The starting design is a 94-residue helical minibinder set against a halobacterial output domain-containing protein from Halomicrobium. Every structure and every verdict on binding here comes from computation, not from experiment.

The target sequence, which may be a single domain of the protein: MDSDDSTVYMIRGDTGDEWVSPTPAEDVIVESLRSASDLTAAEIDDLGSYVDADELAAVVNGSDEAITFAVEGYDVTVTSDGDVAVE

The starting binder: SPRSMDELLEEAERELEELGLSRFQMRRARRVIRALRELVDEILRSGRLPSEREIRRRAHRIIERIAPFLPRRQIDVFADLVDDLIDYLKRRLQ

Co-folded model of the target and the binder:
């Protein structure tokens, strides 16, 4: 049984230590949403319920420039250069 | 035997090519390698060796700016390269 580890990480923040704790991109998105809102983790479903996985992957791998999708009343924009914005 | 900066960078590029990155990801990876070379050249021109922590911090910001989304194996290649470039700088400046 083979599994494809397609997990993509972001190197962000001021860890001070080089690669000790890179963060899964999905966690960065959820953290950005929670920082910009009063949503709790229980109020946010898996990202696959809000955005098509292939469309997000195209931005993450750099073939598309950006995607915007709605999460519980907020618009989340992810760009291929690593920006995650919530309005 | 000690390896030159060019040999270290070429090996990293070969390792990245073996990962099967998209052409867009590979373009960004090559930009990282060029920026890391520029960092090493700047340090050599200054004649002063920064601390390892400072060199890693500068390398980290280069990678974050240019290639913000990385699979684990790409992170590993860059981390190993940075370690090797630090050792290279120590050989040249200490």
């Amino acid at each position: 049984m083979d599994s494809d580890d397609s997990t993509v990480y972001m190197i962000r923040g001021d860890t001070g230590d080089e690669w000790v704790s890179p963060t899964p991109a999905e966690d960065v998105i959820v953290e950005s949403l929670r920082s910009a809102s009063d949503l709790t983790a229980a109020e946010i479903d898996d990202l696959g319920s809000y955005v098509d996985a292939d469309e997000l992957a195209a931005v993450v791998n750099g073939s598309d420039e950006a995607i915007t999708f709605a999460v519980e009343g907020y618009d989340v924009t992810v760009t291929s250069d690593g920006d995650v914005a919530v309005e | 035997s000690p390896r030159s900066m060019d040999e270290l960078l070429e090996e990293a590029e070969r390792e990245l090519e073996e990962l099967g990155l998209s052409r867009f990801q590979m373009r960004r990876a090559r930009r990282v390698i060029r920026a890391l070379r520029e960092l090493v050249d700047e340090i050599l021109r200054s004649g002063r060796l920064p601390s390892e922590r400072e060199i890693r911090r500068r390398a980290h910001r280069i990678i974050e700016r240019i290639a913000p989304f990385l699979p684990r194996r790409q992170i590993d290649v860059f981390a190993d390269l940075v370690d090797d470039l630090i050792d290279y700088l120590k050989r040249r400046l200490q």

The loop between the binder's third and fourth helices lies along the target. Its F69 nestles among target V8, M10, A25, V60, S80 and G82, and its L70 makes a backbone-to-backbone hydrogen bond with target Y9. From the flanking helices, binder H60, I63, A79 and V82 gather around target W19. Binder S22, F24 and Q25, around the start of helix 2, meet the target from N61 to S63.

Round 1 makes the substitution L70->Y in the binder's loop. Predicted binding worsens sharply. The leucine rests against target I11 while its backbone pairs with target Y9, but with tyrosine the binder cannot be placed reliably. The larger ring may not fit beside the paired backbones. The starting design remains the running best.

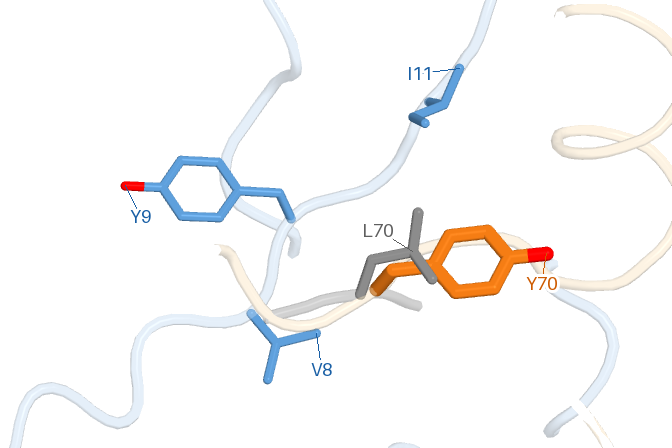
L70->Y is overlaid on the earlier design's pose, with the old side chain in gray, the new one in orange and target V8, Y9 and I11 in blue. Only one of the repeated predictions is pictured each time, with dashes for its possible hydrogen bonds; the text counts only contacts that most of the models share.

Round 2 tries E64->R in helix 3. This variant is expected to bind the target better. The glutamate touches only target I11, whereas arginine also lies against target R12 and hydrogen-bonds to the backbone of target G13. Its length and hydrogen-bond donors plausibly suit the exposed carbonyls of this target loop. Nearby, binder P68 gains a backbone hydrogen bond with target I11. E64->R is carried forward.

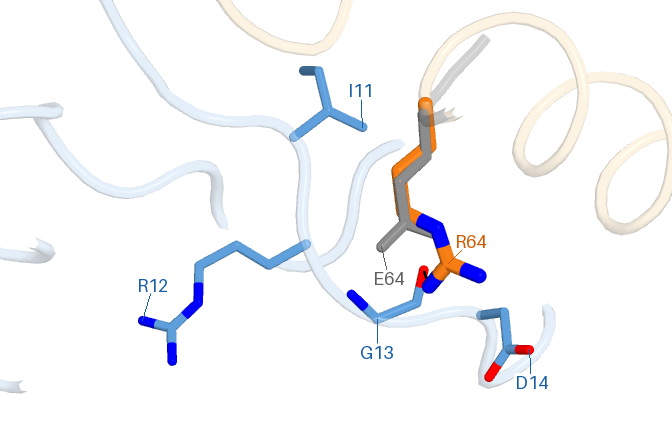
E64->R is shown with target I11, R12, G13 and D14.

Round 3 turns to H60->L, also in helix 3. It helps predicted binding. In the running best, the histidine hydrogen-bonds to the backbone of target R12 and G13. Leucine gives up those bonds and settles against target I11, D14, T15, E18 and W19, while binder R64 picks up a bond to the backbone of target R12. Nonpolar packing between the target's isoleucine and tryptophan seems to be worth more than the histidine's polar contacts. H60->L joins the running best.

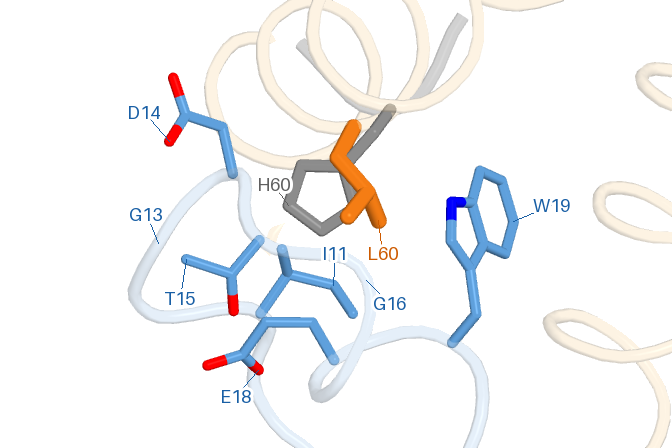
H60->L is shown with target I11, D14, T15, E18, W19 and their neighbours.

Round 4 pairs F24->T in helix 2 with P68->Y in the loop. The variant shows much poorer modelled binding and is dropped. Binder F24 ordinarily covers target G62 and S63, and binder P68 sits against target D81 and G82, but the variant has no dependable docking arrangement. Losing the aromatic ring or replacing the compact, rigid proline could each be responsible.

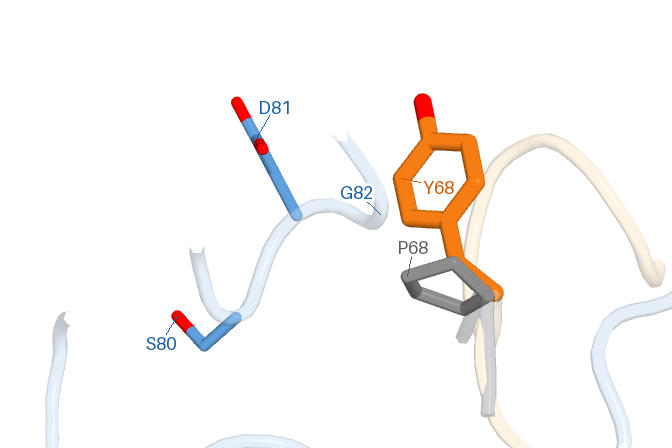
P68->Y is shown with target S80, D81 and G82.

Round 5 makes Q25->R in helix 2. According to the prediction, this variant binds worse than the running best. Arginine touches target N61 as glutamine does, but binder S22 loses its hydrogen bond to that residue's backbone, and binder L60 loses contact with target D14 and T15. The longer, charged side chain may nudge the binder out of position. The glutamine stays.

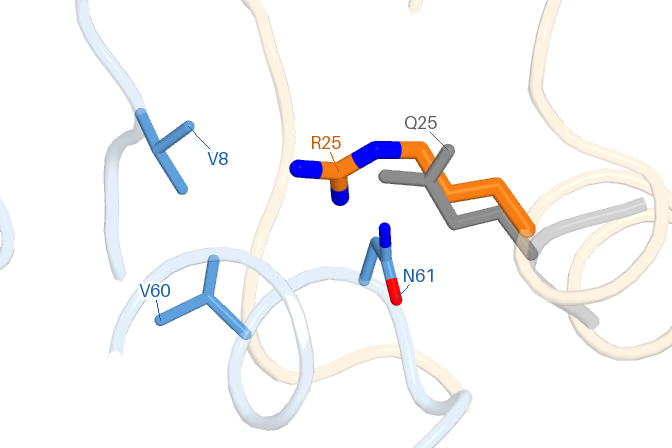
Q25->R is shown with target V8, V60 and N61.

Round 6 introduces L70->V in the loop. Computed binding falls steeply. The leucine's backbone bond to target Y9 and contact with target I11 give way to a complex too uncertain to interpret. Valine is shorter and branches next to the backbone, which may sit poorly in the loop as it stands. The running best is unchanged.

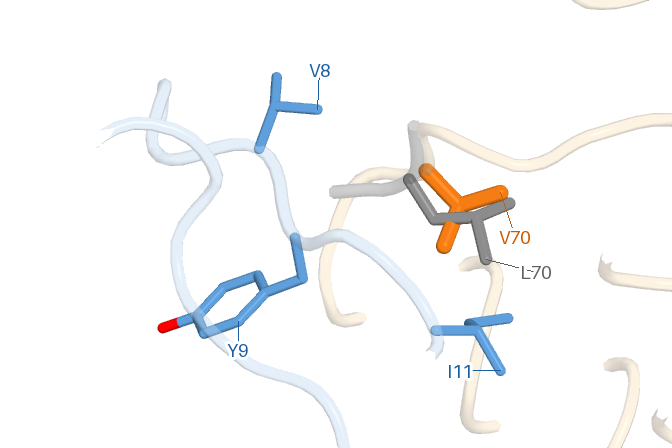
L70->V is shown with target V8, Y9 and I11.

Round 7 tries Q25->N in helix 2. This variant is expected to bind far worse, and it is set aside. Asparagine keeps the amide but is one carbon shorter, so it may fail to reach target N61. No trustworthy placement emerges, and that contact alone hardly explains so large a loss.

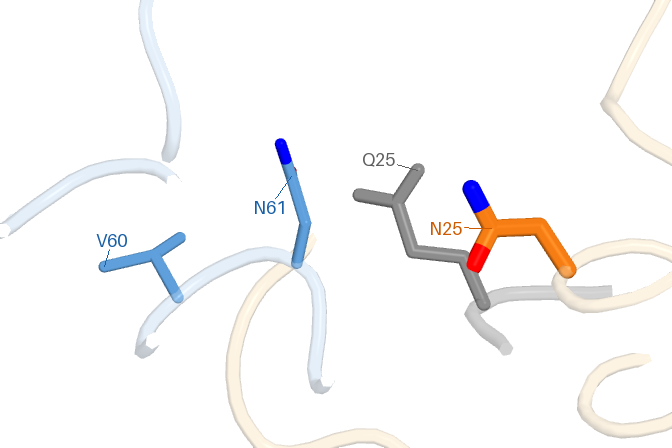
Q25->N is shown with target V60 and N61.

Round 8 takes up R72->P in helix 4. It badly hurts predicted binding. Proline still touches target Y9 and P22, but cannot make the arginine's hydrogen bonds to the backbone of target W19 and V20. Binder S22 and Q25 also lose their hold on target N61. The missing bonds are a likely cause, perhaps along with proline's restricted backbone. The arginine is kept.

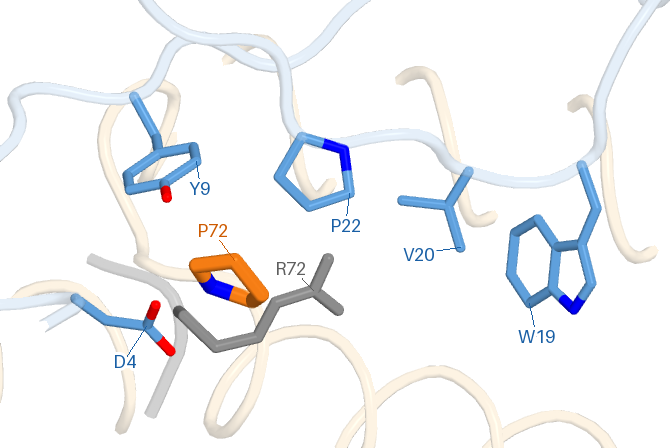
R72->P is shown with target D4, Y9, W19, V20 and P22.

Round 9 combines Q25->R and L70->V. The variant shows far poorer computed binding and is discarded. The original residues meet target N61 and target Y9 and I11, respectively, while the variant finds no convincing seat. Each substitution is unfavorable alone, and neither makes up for the other.

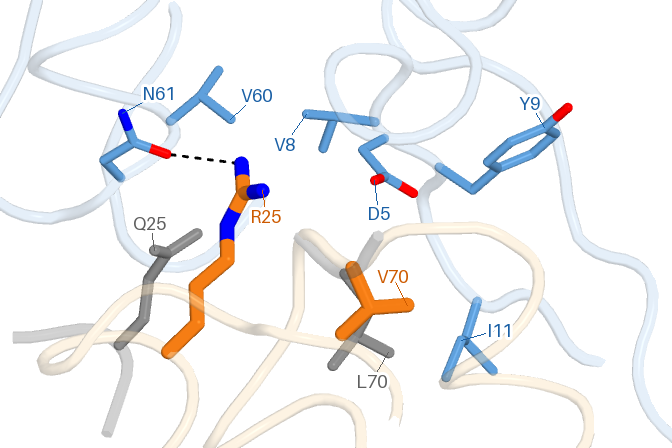
L70->V and Q25->R are shown with target D5, V8, Y9, I11, V60 and N61.

Round 10 makes F69->L in the loop and R73->H in helix 4. The prediction puts binding far below that of the running best, which stands. Binder F69 fills the largely nonpolar pocket around target V8, M10, A25 and V60, and binder R73 forms a salt bridge with target D5. Leucine may underfill the pocket, and a mostly neutral histidine would weaken the charge pairing. The variant's position is uncertain, and the two effects cannot be separated.

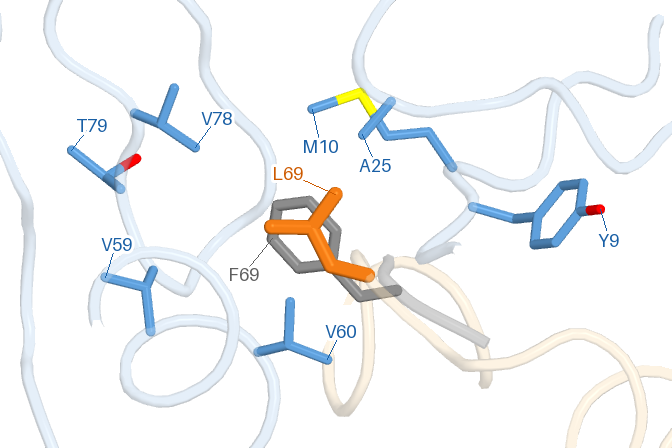
F69->L is shown with target Y9, M10, A25, V59, V60, V78 and T79.

Round 11 brings A59->E in helix 3 and R72->K in helix 4. Modelled binding worsens. The alanine grazes target W19, while glutamate finds no lasting partner. Lysine only brushes target T7 and Y9, without the arginine's bonds to the backbone of target W19 and V20. This suggests that positive charge alone is not enough at binder position 72, though the glutamate may share the blame. Neither is kept.

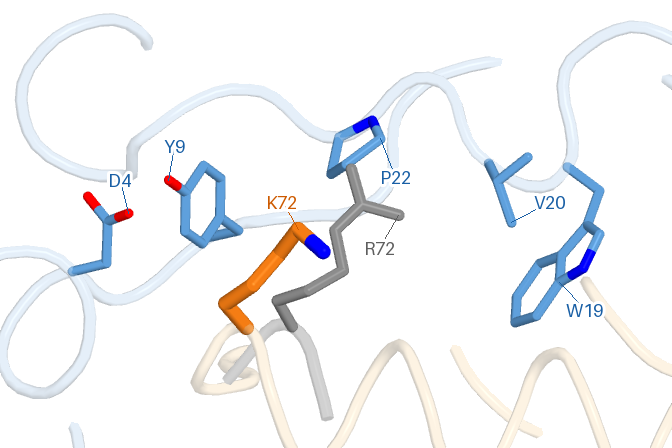
R72->K is shown with target D4, Y9, W19, V20 and P22.

Round 12 tries R28->P in helix 2. This variant is expected to bind much worse. The arginine's salt bridge with target D81 disappears, proline makes no consistent contact, and binder S22 loses its bond to target N61. Proline also lacks the backbone NH that a helix uses, so it may distort helix 2. The running best keeps R28.

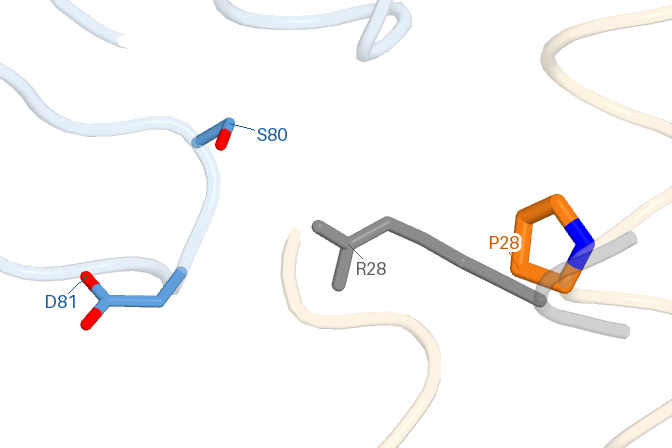
R28->P is shown with target S80 and D81.

Round 13 concerns R56->L and L60->P, both in helix 3. Together they severely hurt predicted binding and are dropped. Both original residues lean on target W19, with binder L60 also covering target I11, and the variant cannot be docked with any certainty. A proline breaking the helix is the natural suspect, but it is not tested alone.

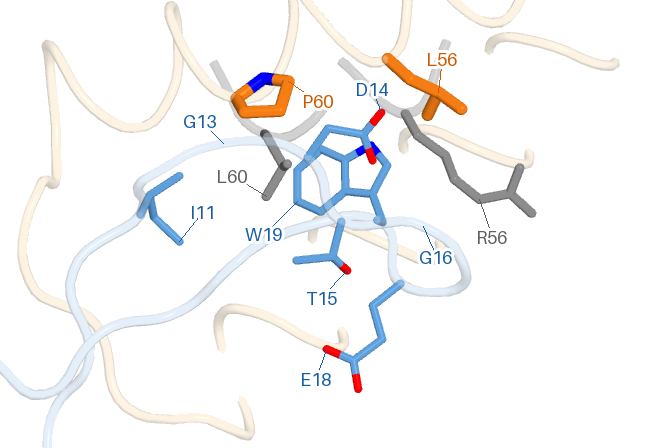
L60->P and R56->L are shown with target I11, D14, T15, E18, W19 and their neighbours.

Round 14 pairs L70->V with P71->S in the loop. The variant shows better predicted binding. Valine keeps the leucine's backbone bond with target Y9 and contact with target I11. Serine, much like the proline, only skims target T7 and Y9. Binder P68 regains its backbone bond with target I11, and binder I75 reaches target W19. Since L70->V alone fares badly in the same background, the serine makes the difference, perhaps by freeing the loop to accommodate valine. Whether serine would help beside leucine is unknown. Both substitutions are carried forward.

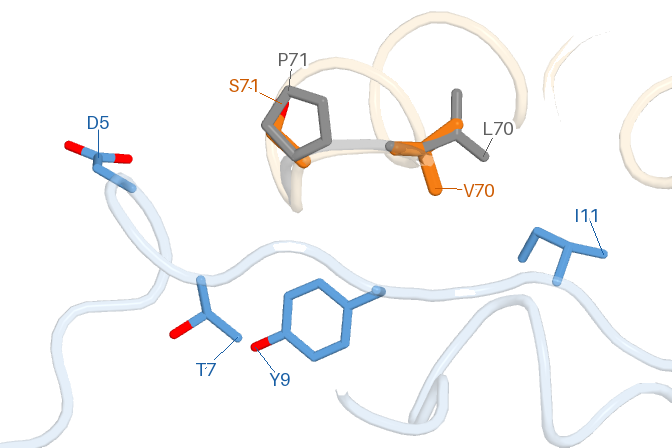
L70->V and P71->S are shown with target D5, T7, Y9 and I11.

Round 15 makes I63->L in helix 3. Computed binding holds about level. Both side chains lie against target I11 and W19, so this spot appears to accept either shape of the same nonpolar bulk. The running best stays as it is.

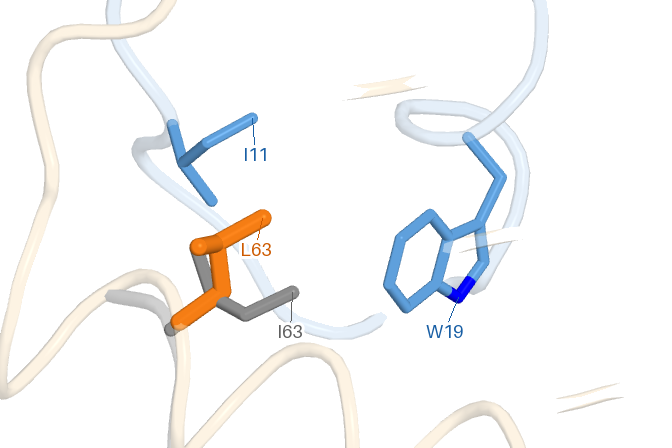
I63->L is shown with target I11 and W19.

Round 16 combines I63->L with F78->Y in helix 4. This variant is expected to bind better. Both positions touch target W19 before and after, although binder L63 no longer reaches target I11. Binder R64 gains hydrogen bonds to the backbone of target D81 and G82, while helix 3 loses contacts with target D14. As I63->L alone changes little, the gain points to the tyrosine, at least alongside L63. Its hydroxyl has no evident partner on the target, so its own contacts do not explain the improvement. Both substitutions are kept.

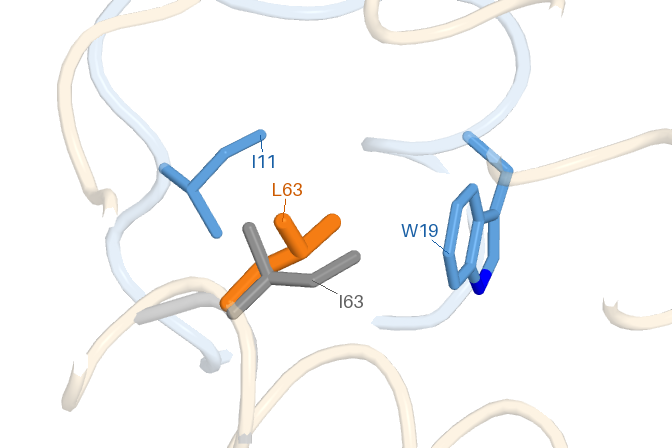
I63->L is shown in the double variant with target I11 and W19.

The best design overall carries H60->L, I63->L, E64->R, L70->V, P71->S and F78->Y. It is predicted to bind far better than the start, and its interface is modelled with confidence.

Its sequence: SPRSMDELLEEAERELEELGLSRFQMRRARRVIRALRELVDEILRSGRLPSEREIRRRALRILRRIAPFVSRRQIDVYADLVDDLIDYLKRRLQ

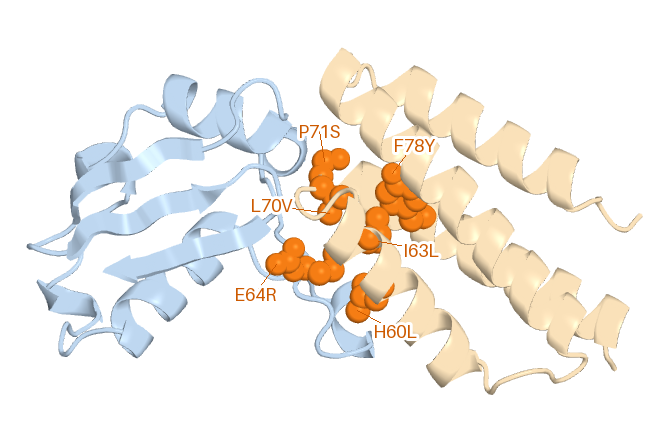
The whole final complex has the target in pale blue, the binder in pale orange and the side chains that differ from the start as orange spheres.

The predictions favor a binder that surrounds target W19 with nonpolar and aromatic side chains: leucine at binder position 60, leucine or isoleucine at 63 and tyrosine at 78 (tried only with L63), supported by binder A59, I75, A79 and V82. The favored loop pairs its backbone with target Y9 and I11, keeps P68 and puts F69 into the target's nonpolar pocket. Binder position 70 suits an aliphatic residue, with valine favored only when serine follows it.

Around this core, the predictions favor long polar side chains. Binder R64 and R72 hydrogen-bond to the target's backbone, binder R28, R64 and R73 pair with target D81, D83 and D5, respectively, and binder Q25 rests on target N61. On the binder, they argue against tyrosine at 70, valine at 70 next to P71, arginine or asparagine at 25, and proline at 28 or 72. Proline at 60, leucine at 69 and lysine at 72 also look risky, though each is tested only alongside another substitution.